Q: This site mixes exposed nonpolar side chains on a helix with a neighbouring loop and many lysines and arginines. How does a binder cover the greasy part while satisfying the polar groups around it? The target is a bacterial DUF7793 domain-containing protein, and the binder is a 93-residue minibinder.

Target: MKKLMEETSTQKLYWDEENEIVWGELVFEIQTLEKAIENIDAQERIRDALGKEMTRVLIDMREMKSITREAREYYANQRTCSIQRATALLVKSKVTKVMANFFMGLNKPITPTRMFVEPEEAIQWLTEFSNA

Starting binder: GDEEKEQLRELLKAFKEGFEEAKDKGKLDIIKEALEEFVEDKDEIVKEVEAYNPELAKKLEDQLEIAKEILKNDPSGIPDALKRVIEILMEAV

Predicted structure:
Amino acid sequence: MKKLMEETSTQKLYWDEENEIVWGELVFEIQTLEKAIENIDAQERIRDALGKEMTRVLIDMREMKSITREAREYYANQRTCSIQRATALLVKSKVTKVMANFFMGLNKPITPTRMFVEPEEAIQWLTEFSNA
Amino acid sequence: GDEEKEQLRELLKAFKEGFEEAKDKGKLDIIKEALEEFVEDKDEIVKEVEAYNPELAKKLEDQLEIAKEILKNDPSGIPDALKRVIEILMEAV
């Protein structure tokens, strides 16, 4: 069952107890650095409330229209990687999926990160990682 | 919309630059993996491109069929095959 844990200016963040995944749904189309910081702050609070060192995260980005370079870099920074065990990102387009996965292969993030079009594939991939 | 199309153009430009970087660094595995993903998702990718340019979507479909054979039979052709796919995508959008 998915329980709403936090709502930021750009995201609703849920705990999916069955899959043990933090699930984020974007409610705002533009991601700036300030919004990225808010979202990571909220993820950290959820991790702490759950009593975990790291969480597996699924972010639904399918309605995102733009993201600044600074926000992209923040989501890949050391703080973010210290709280995320693995991150799945939902996008609308198969073309975008291939491009993004290529960029992550070229410059691998510390946190295992992968893009998907299908939510069920993202969940399946995340369950391959331990919650510890 | 026009804003989404502009963002996709910028992403495709960055993708071409990343491809050249990967080639220069000898990171042929990630080039192969990208081509494999385009081939694996061919039907949906061609359908996405049809929304922008039906003629180039047909050209893309043909090139992805050729890429499938290159992946099996001619690994040295993989970088050029991905380059052709990128160029078609950039022209279509």
């Amino acid at each position: 069952m998915k329980k709403l844990m936090e709502e930021t200016s750009t995201q609703k963040l849920y705990w999916d107890e069955e899959n043990e995944i933090v699930w984020g749904e974007l409610v705002f189309e533009i991601q700036t650095l300030e919004k990225a910081i808010e979202n990571i702050d909220a993820q950290e609070r959820i991790r702490d409330a759950l009593g975990k060192e790291m969480t597996r995260v699924l972010i639904d980005m399918r309605e995102m229209k733009s993201i600044t370079r600074e926000a992209r870099e923040y989501y890949a920074n050391q703080r973010t990687c210290s709280i995320q065990r693995a991150t799945a990102l939902l996008v609308k387009s198969k073309v975008t999926k291939v491009m993004a996965n290529f960029f992550m292969g070229l410059n691998k993030p510390i946190t295992p990160t992968r893009m998907f079009v299908e939510p069920e594939e993202a969940i399946q991939w995340l369950t391959e990682f331990s919650n510890a | 919309g026009d804003e989404e199309k502009e963002q996709l153009r910028e992403l495709l430009k960055a993708f071409k630059e990343g491809f050249e970087e990967a080639k220069d660094k000898g990171k042929l595995d990630i080039i192969k993996e990208a081509l494999e993903e385009f081939v694996e998702d061919k039907d949906e990718i061609v359908k996405e491109v049809e929304a922008y340019n039906p003629e180039l979507a047909k050209k893309l479909e043909d090139q992805l069929e050729i890429a499938k054979e290159i992946l099996k039979n001619d690994p040295s052709g993989i970088p050029d095959a991905l380059k052709r796919v990128i160029e078609i995508l950039m022209e279509a959008v």

A: The starting design lays its first two helices across the target's Val95, Val98, Met99, Phe102, Phe103 and Leu106, with acidic side chains beside the target's Lys94 and Lys97. All structures and binding outcomes here are computer predictions, not measurements. Substituted residues are always the binder's, and the partners they touch are the target's. Each round is compared with the reference, the best design so far.

Q: Round one changes Glu21 to Val and Phe38 to Trp. Glu21 rests on the target's Leu106, and Phe38 on Val98. Does this help or hurt?

A: Neither, by prediction, so the reference stays. Val21 keeps Leu106 and Trp38 also reaches Met99, but the extra nonpolar contact brings no evident gain.

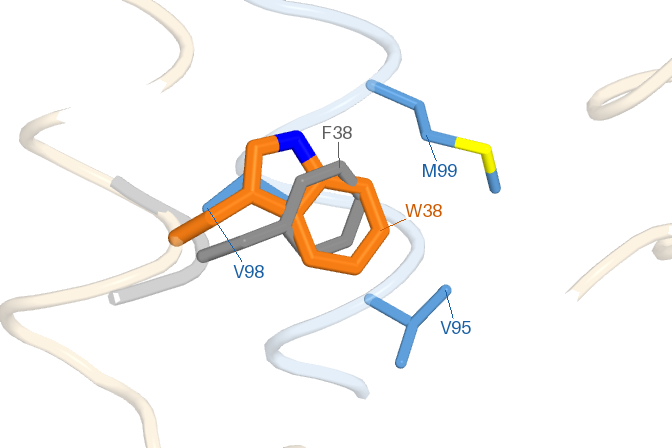
Phe38 to Trp beside the target's Val95, Val98 and Met99, with the old side chain gray, the new one orange and target residues blue. Throughout, dashed lines are the polar contacts of just the one model drawn; only those that persist from model to model count as bonds in the text.

Q: Round two changes Gln7 to Leu, Ala14 to Lys, Ile31 to Val and Glu37 to Met. Gln7 grazes Lys65, Ala14 touches Phe103, Ile31 grazes Phe102, and Glu37 lies on Val98 and pairs with Lys97. Which way does affinity move?

A: Predicted affinity stays put, and so does the reference. Met37 trades the salt bridge for packing on Asn101 as well as Val98, which suggests that this charge pair is dispensable.

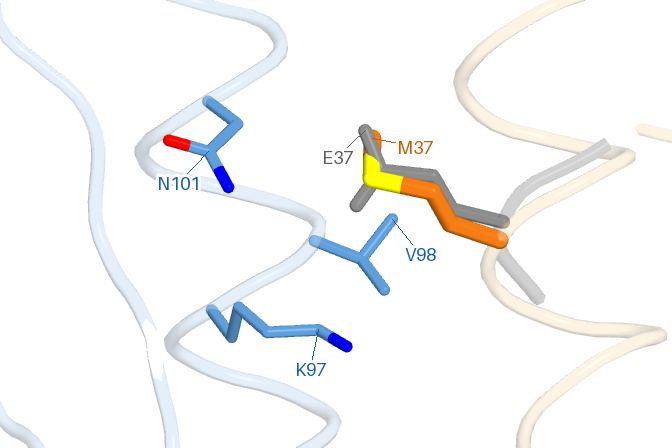
Glu37 to Met, with the target's Lys97, Val98 and Asn101.

Q: Round three changes Leu11, on Met99, to Val, and Ile31, at the edge of Phe102, to Arg. Is that likely to harm binding?

A: No, it is predicted to be neutral, and neither is kept. The binder shifts, with Val11 meeting Thr96 and Arg31 nearing the like-charged Lys108. The binder's Phe15 leaves Phe102 for Ala100 and Phe103, so gains and losses may cancel.

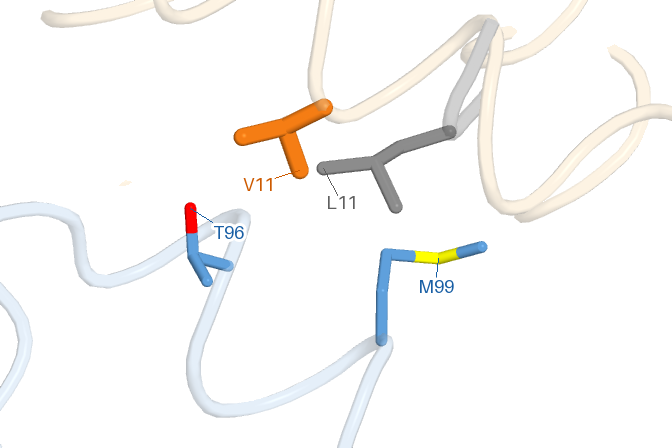
Leu11 to Val, with the target's Thr96 and Met99.

Q: Round four changes Ala14, on Phe103, to Ser, and Glu37, on Val98 and Lys97, to Leu. Is it worth synthesizing for tighter binding?

A: Likely yes: it is predicted to bind better and becomes the reference. Ser14 hydrogen-bonds to Ser66, and Leu37 covers Val98 and Asn101. The binder's Glu6, Gln7 and Glu10 also engage the target's Phe28, Arg62 backbone and Lys65. This wider grip on the loops may explain the gain, though neither substitution can be credited alone.

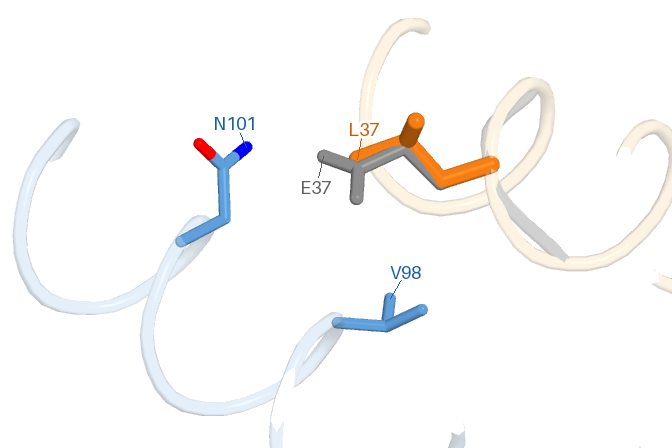
Glu37 to Leu, with the target's Val98 and Asn101 and the old binder laid onto the new pose.

Q: Round five changes Phe15 to Tyr, Gly18 to Val, Ile30 to Tyr and Glu33 to Ala. Phe15 sits on Met99 and Phe102, Gly18 skims Phe102 and Leu106, Ile30 covers those two and Gly105, and Glu33 hydrogen-bonds to Asn101. Is this an improvement?

A: No, a predicted regression, so it is dropped. The larger side chains still meet Phe102, but the Asn101 bond goes, and the binder's Glu6 and Gln7 leave Phe28. Added bulk may nudge the first helix out of place.

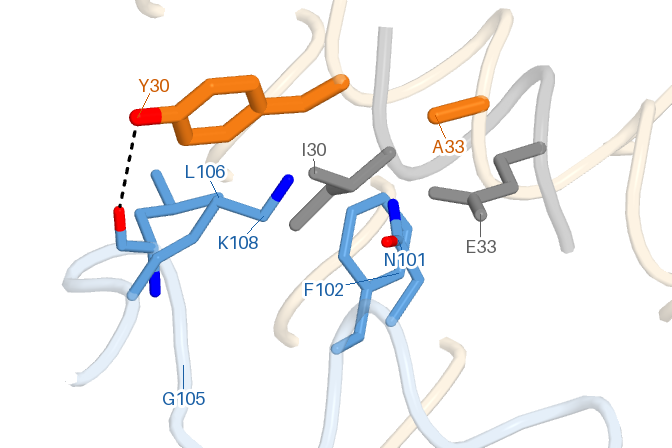
Ile30 to Tyr and Glu33 to Ala, with the target's Asn101, Phe102, Gly105, Leu106 and Lys108.

Q: Round six changes Ile30 to Thr, Ile45 to Val, Leu56 to Lys and Leu89 to Gln. Ile30 covers Phe102, Gly105 and Leu106, Ile45 touches Lys94 and Val95, Leu56 has no lasting partner, and Leu89 brushes Val95. Could you tell me whether this hurts the interaction?

A: It should actually help, according to the prediction, and all four enter the reference. Thr30 keeps Phe102 and Gly105, Val45 keeps Val95, and the other two remain peripheral. The contacts thin out, so they don't explain the gain.

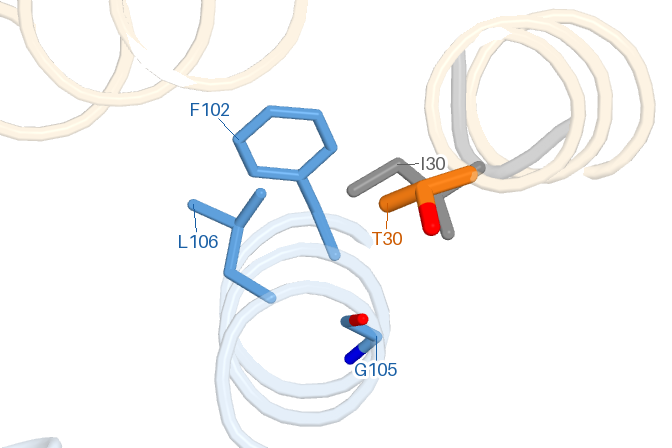
Ile30 to Thr, with the target's Phe102, Gly105 and Leu106.

Q: Round seven changes Leu8 to Phe and Asp41 to Tyr. They only just reach Met99 and Lys94, respectively. Help or hurt?

A: The pair is predicted to help and is carried forward. Phe8 packs against Val95 and Met99, and Tyr41 against Lys94 and Val98. The rings probably fill space the shorter residues leave open, and a lysine's hydrocarbon stem can be a good surface for a ring. The binder's Ser14 also bonds to the Ile67 backbone.

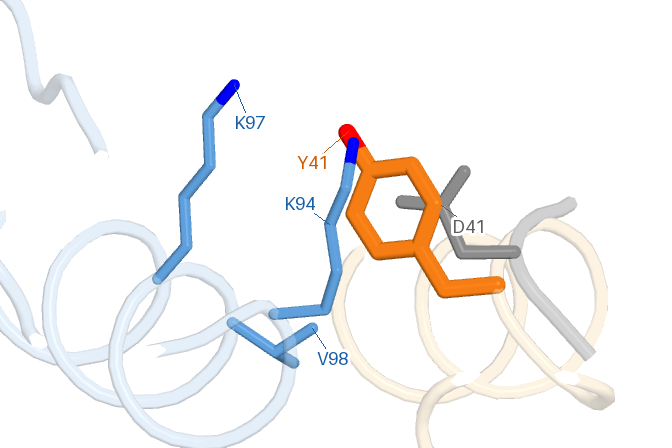
Asp41 to Tyr, with the target's Lys94, Lys97 and Val98.

Q: Round eight changes Gln7 to Glu and Leu11 to Ala. Gln7 nestles against Phe28, Met64 and Lys65, hydrogen-bonding to Lys92 and the backbone of Arg62 and Met64. Leu11 touches Ser66 and Met99. Where does affinity go?

A: Sharply downward in the prediction, so the reference holds. Glu7 pairs with Lys92 but loses the backbone bonds and sits near the negative Glu63, while Ala11 loses Ser66. Glutamine's amide can donate hydrogen bonds and a carboxylate cannot, which plausibly contributes.

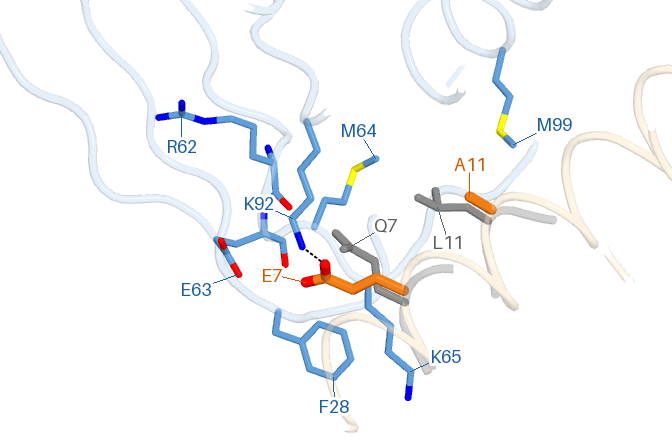
Gln7 to Glu and Leu11 to Ala, with the target's Phe28, Arg62 through Lys65, Lys92 and Met99.

Q: Round nine changes Phe8 to Tyr, Leu12 to Met, Glu21 to Tyr and Glu48 to Met. Phe8 covers Val95 and Met99, and Leu12 touches Met99. Glu21 now lies on Arg69 and pairs with Arg72, while Glu48 touches Val95 and bonds to Ser93. Is this harmful?

A: Yes, it is predicted to be, and it is set aside. Tyr8 and Met12 keep the same partners, but Tyr21 leaves the arginines for Leu106, and Met48 loses the Ser93 bond. Giving up these polar links may be the cost.

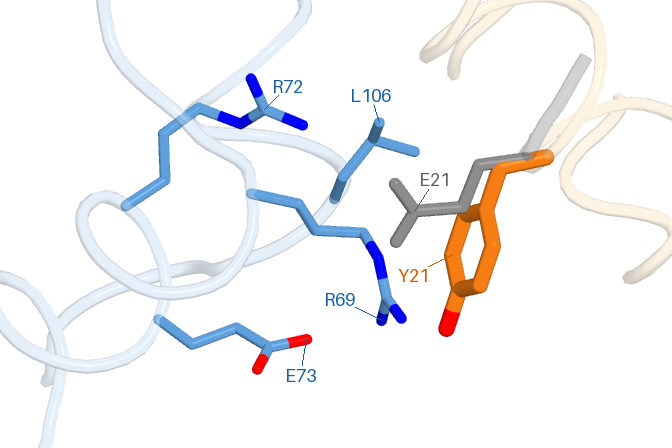
Glu21 to Tyr, with the target's Arg69, Arg72, Glu73 and Leu106.

Q: Round ten changes Glu3 to Ile, Gly18 to Trp, Thr30 to His and Leu37 to Phe. Glu3 touches Phe28, Gly18 skims Phe102, Phe103 and Leu106, Thr30 meets Phe102 and Gly105, and Leu37 covers Val98 and Asn101. Is it worth making?

A: No, it is predicted to bind worse, and the reference stands. Trp18 and Phe37 find more nonpolar partners, but the binder moves, and its Glu6 loses Phe28 and a salt bridge with Lys65. The large rings may not fit the earlier placement.

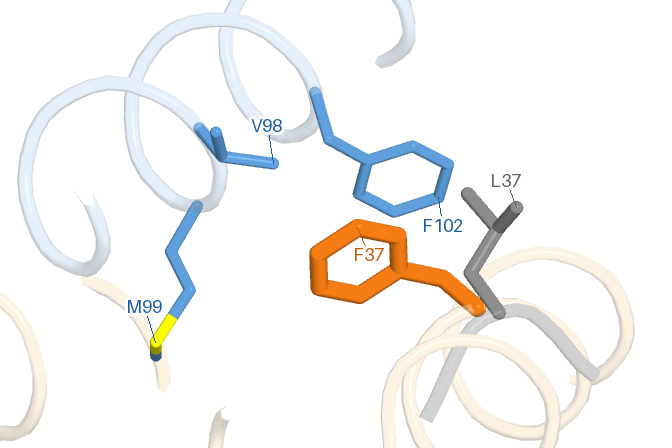
Leu37 to Phe, with the target's Val98, Met99 and Phe102 and the old binder laid onto the new pose.

Q: Round eleven changes Glu21, beside Arg69 and Arg72, to Lys, and Glu33, bonded to Asn101, to Leu. Does binding improve?

A: No, the prediction is a large regression, and both are discarded. No reliable placement emerges, so new contacts are unknown. Lysine would bring positive charge toward two arginines, and leucine could not keep the Asn101 bond; either might contribute.

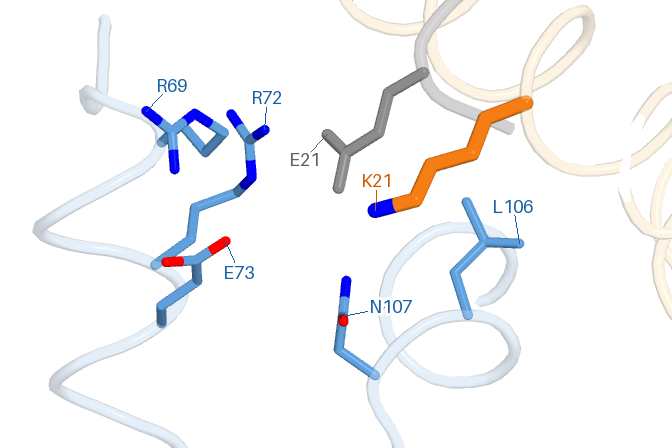
Glu21 to Lys, with the target's Arg69, Arg72, Glu73, Leu106 and Asn107.

Q: Round twelve changes Glu10 to Arg and Leu11 to Lys. Glu10 lies on Lys65 and bonds through its backbone to Ser66, while Leu11 touches Ser66 and Met99. Would this hurt the interaction?

A: Yes, badly, by prediction, so neither is adopted. Arg10 sits beside the positive Lys65, Lys11 makes only glancing contacts, and the binder's Glu6 loses its salt bridge. Charge repulsion and lost packing are the likely causes.

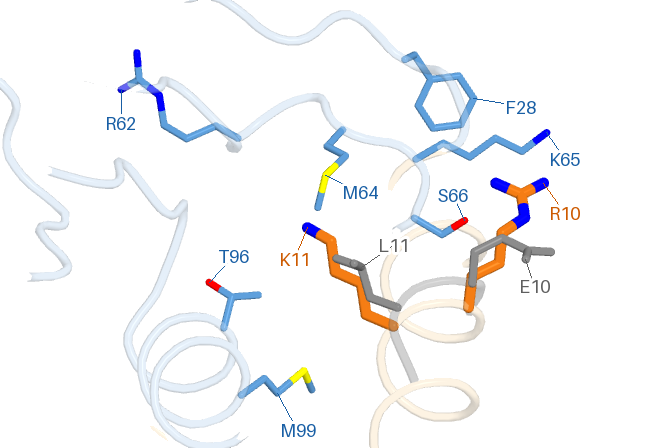
Leu11 to Lys and Glu10 to Arg, with the target's Phe28, Arg62, Met64, Lys65, Ser66, Thr96 and Met99.

Q: Round thirteen changes Glu6 to Phe, Gln7 to Asp, Phe15 to Lys and Ala34 to Arg. Glu6 touches Phe28 and pairs with Lys65, Gln7 bonds to the loop backbone, Phe15 covers Met99 and Phe102, and Ala34 meets Phe102. Does that help or hurt?

A: It hurts greatly in the prediction, and the reference is unchanged. The binder finds no trustworthy position. Removing polar links while putting charges against the nonpolar patch could explain this, but the blame cannot be divided.

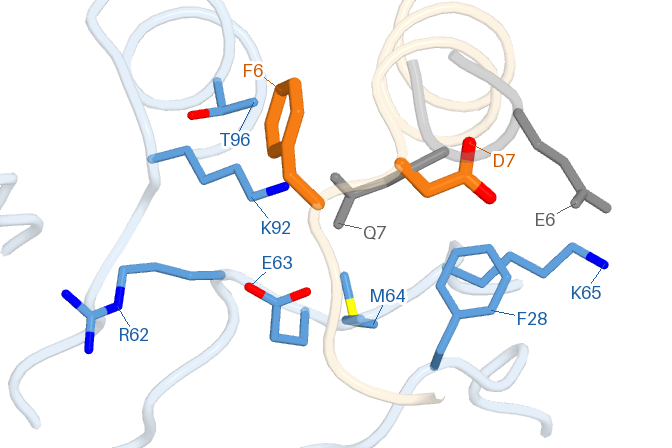
Gln7 to Asp and Glu6 to Phe, laid onto the earlier design's pose, with the target's Phe28, Arg62 through Lys65, Lys92 and Thr96.

Q: Round fourteen changes Glu4, which brushes Lys92, to Leu, and Glu44, which rests on Lys94, to Asn. Which way does affinity move?

A: Predicted affinity falls steeply, with no dependable pose, so both are rejected. Each removes a negative charge near a target lysine, but such modest contacts don't account for so large a drop.

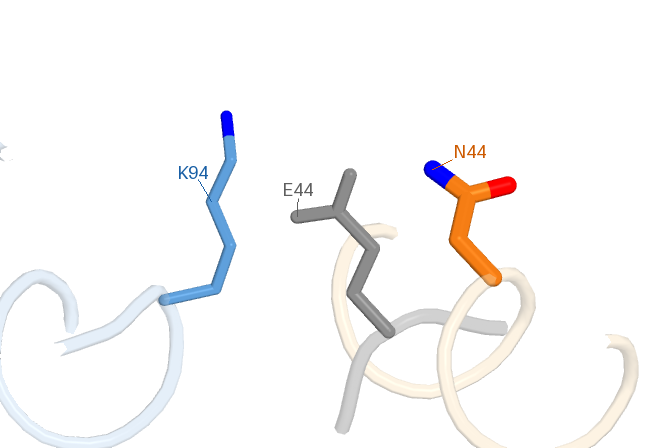
Glu44 to Asn beside the target's Lys94, laid onto the earlier design's pose.

Q: Round fifteen returns Phe8, on Val95 and Met99, to Leu, and Leu37, on Val98 and Asn101, to Glu. Is that likely to be harmful?

A: Yes, binding is predicted to weaken, and the reference remains. Leu8 hardly reaches its partners. Glu37 adds a hydrogen bond to Asn101, but the first helix loses bonds to Ser66 and Ile67. Looser seating of that helix may outweigh the new bond.

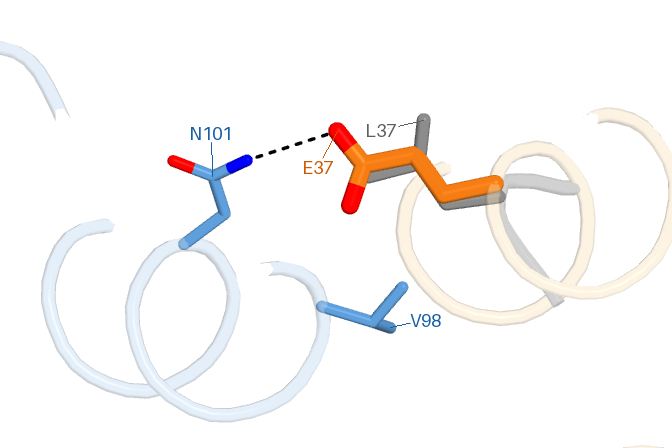
Leu37 to Glu, with the target's Val98 and Asn101.

Q: Round sixteen changes Glu3, on Phe28, to Ala, and Phe15, on Met99 and Phe102, to Ile. Is this one worth synthesizing?

A: No, it is expected to bind far worse and goes no further. Ala3 scarcely reaches Phe28. Ile15 keeps Met99 but trades Phe102 for Val95 and Val98, and the binder's Phe8 and Leu12 lose Met99. A branched side chain seems a poor replacement for the flat ring, though it is not tested alone.

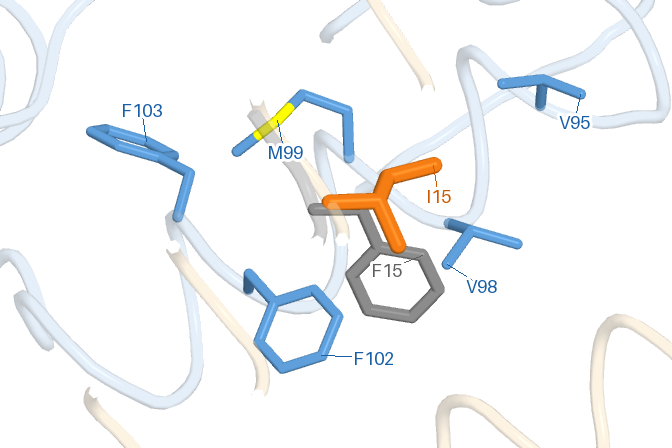
Phe15 to Ile, with the target's Val95, Val98, Met99, Phe102 and Phe103.

Q: Round seventeen changes Ser14, bonded to the Ile67 backbone, to Tyr, and Tyr41, on Lys94 and Val98, to Glu. Is it an improvement?

A: No, a predicted regression, and it is not retained. Tyr14 packs against Ile67, Thr68 and Phe103 and bonds to Arg72, while Glu41 pairs with Lys94. These gains apparently do not repay losing the backbone bond and the cover over Val98.

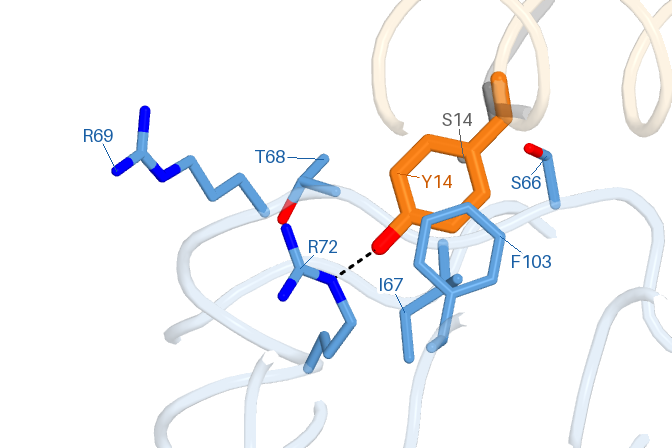
Ser14 to Tyr, with the target's Ser66 through Arg69, Arg72 and Phe103.

Q: Round eighteen changes Glu10, against Lys65 and Ser66, to Asp, and Ala34, on Phe102, to Ile. Does the interaction suffer?

A: Yes, it is predicted to suffer heavily, so the reference stays. Asp10 pairs with Lys65 but loses the Ser66 bond. Ile34 adds contact with Asn101, while the binder's Glu33 loses its bond there. Crowding is possible, but the contacts hardly explain the size of the loss.

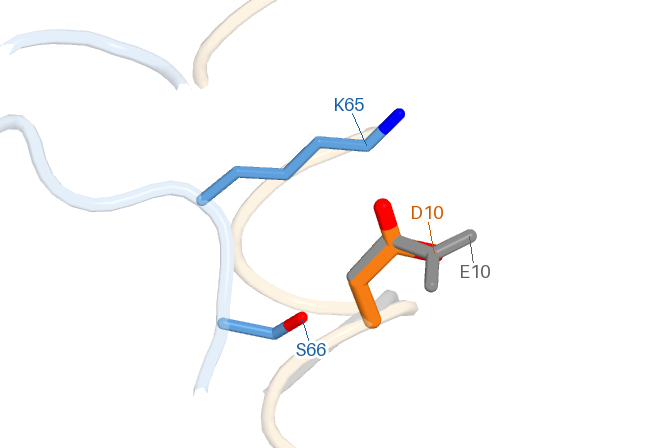
Glu10 to Asp, with the target's Lys65 and Ser66.

Q: Which design comes out best overall?

A: The one from round seven, which also carries the substitutions from rounds four and six. It is predicted to bind far better than the start, with a confidently modelled interface.

Final binder: GDEEKEQFRELLKSFKEGFEEAKDKGKLDTIKEALELFVEYKDEVVKEVEAYNPEKAKKLEDQLEIAKEILKNDPSGIPDALKRVIEIQMEAV

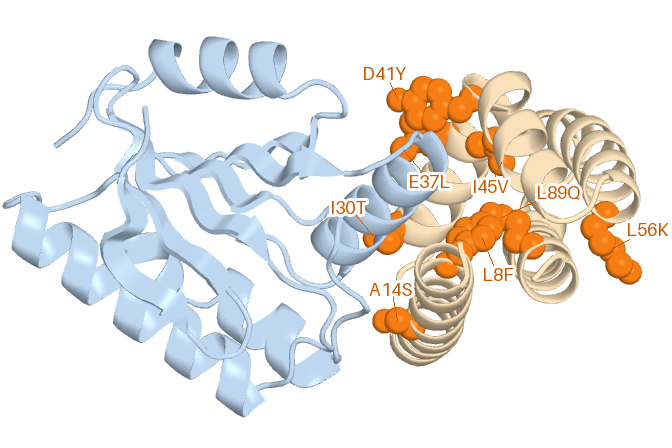
The final complex, with the target pale blue, the binder pale orange and side chains that differ from the start as orange spheres.

Q: So what does this target want from a binder?

A: The predictions favor a closely fitted nonpolar centre with polar anchors around it, though every round changes several positions, so individual roles are inferred. The binder's Phe8, Leu11, Leu12, Phe15, Leu37, Phe38, Tyr41 and Val45 cover the target's Val95, Val98, Met99 and Phe102, with rings favored at 8, 15 and 41. Along the target's loop, the predictions favor an amide at binder position 7, a small hydroxyl at 14, and glutamates at 6 and 10 beside Lys65. The binder's Glu21, Glu33 and Glu48 supply links to the target's Arg72, Asn101 and Ser93.

In the refined design, the predictions argue against added bulk at binder positions 18, 30 and 34, positive charge at 10, 11 or 21, and stripping acids from beside the target's lysines. An extra contact or salt bridge is no guarantee of better predicted binding, especially when it comes at the expense of hydrogen bonds to the loop.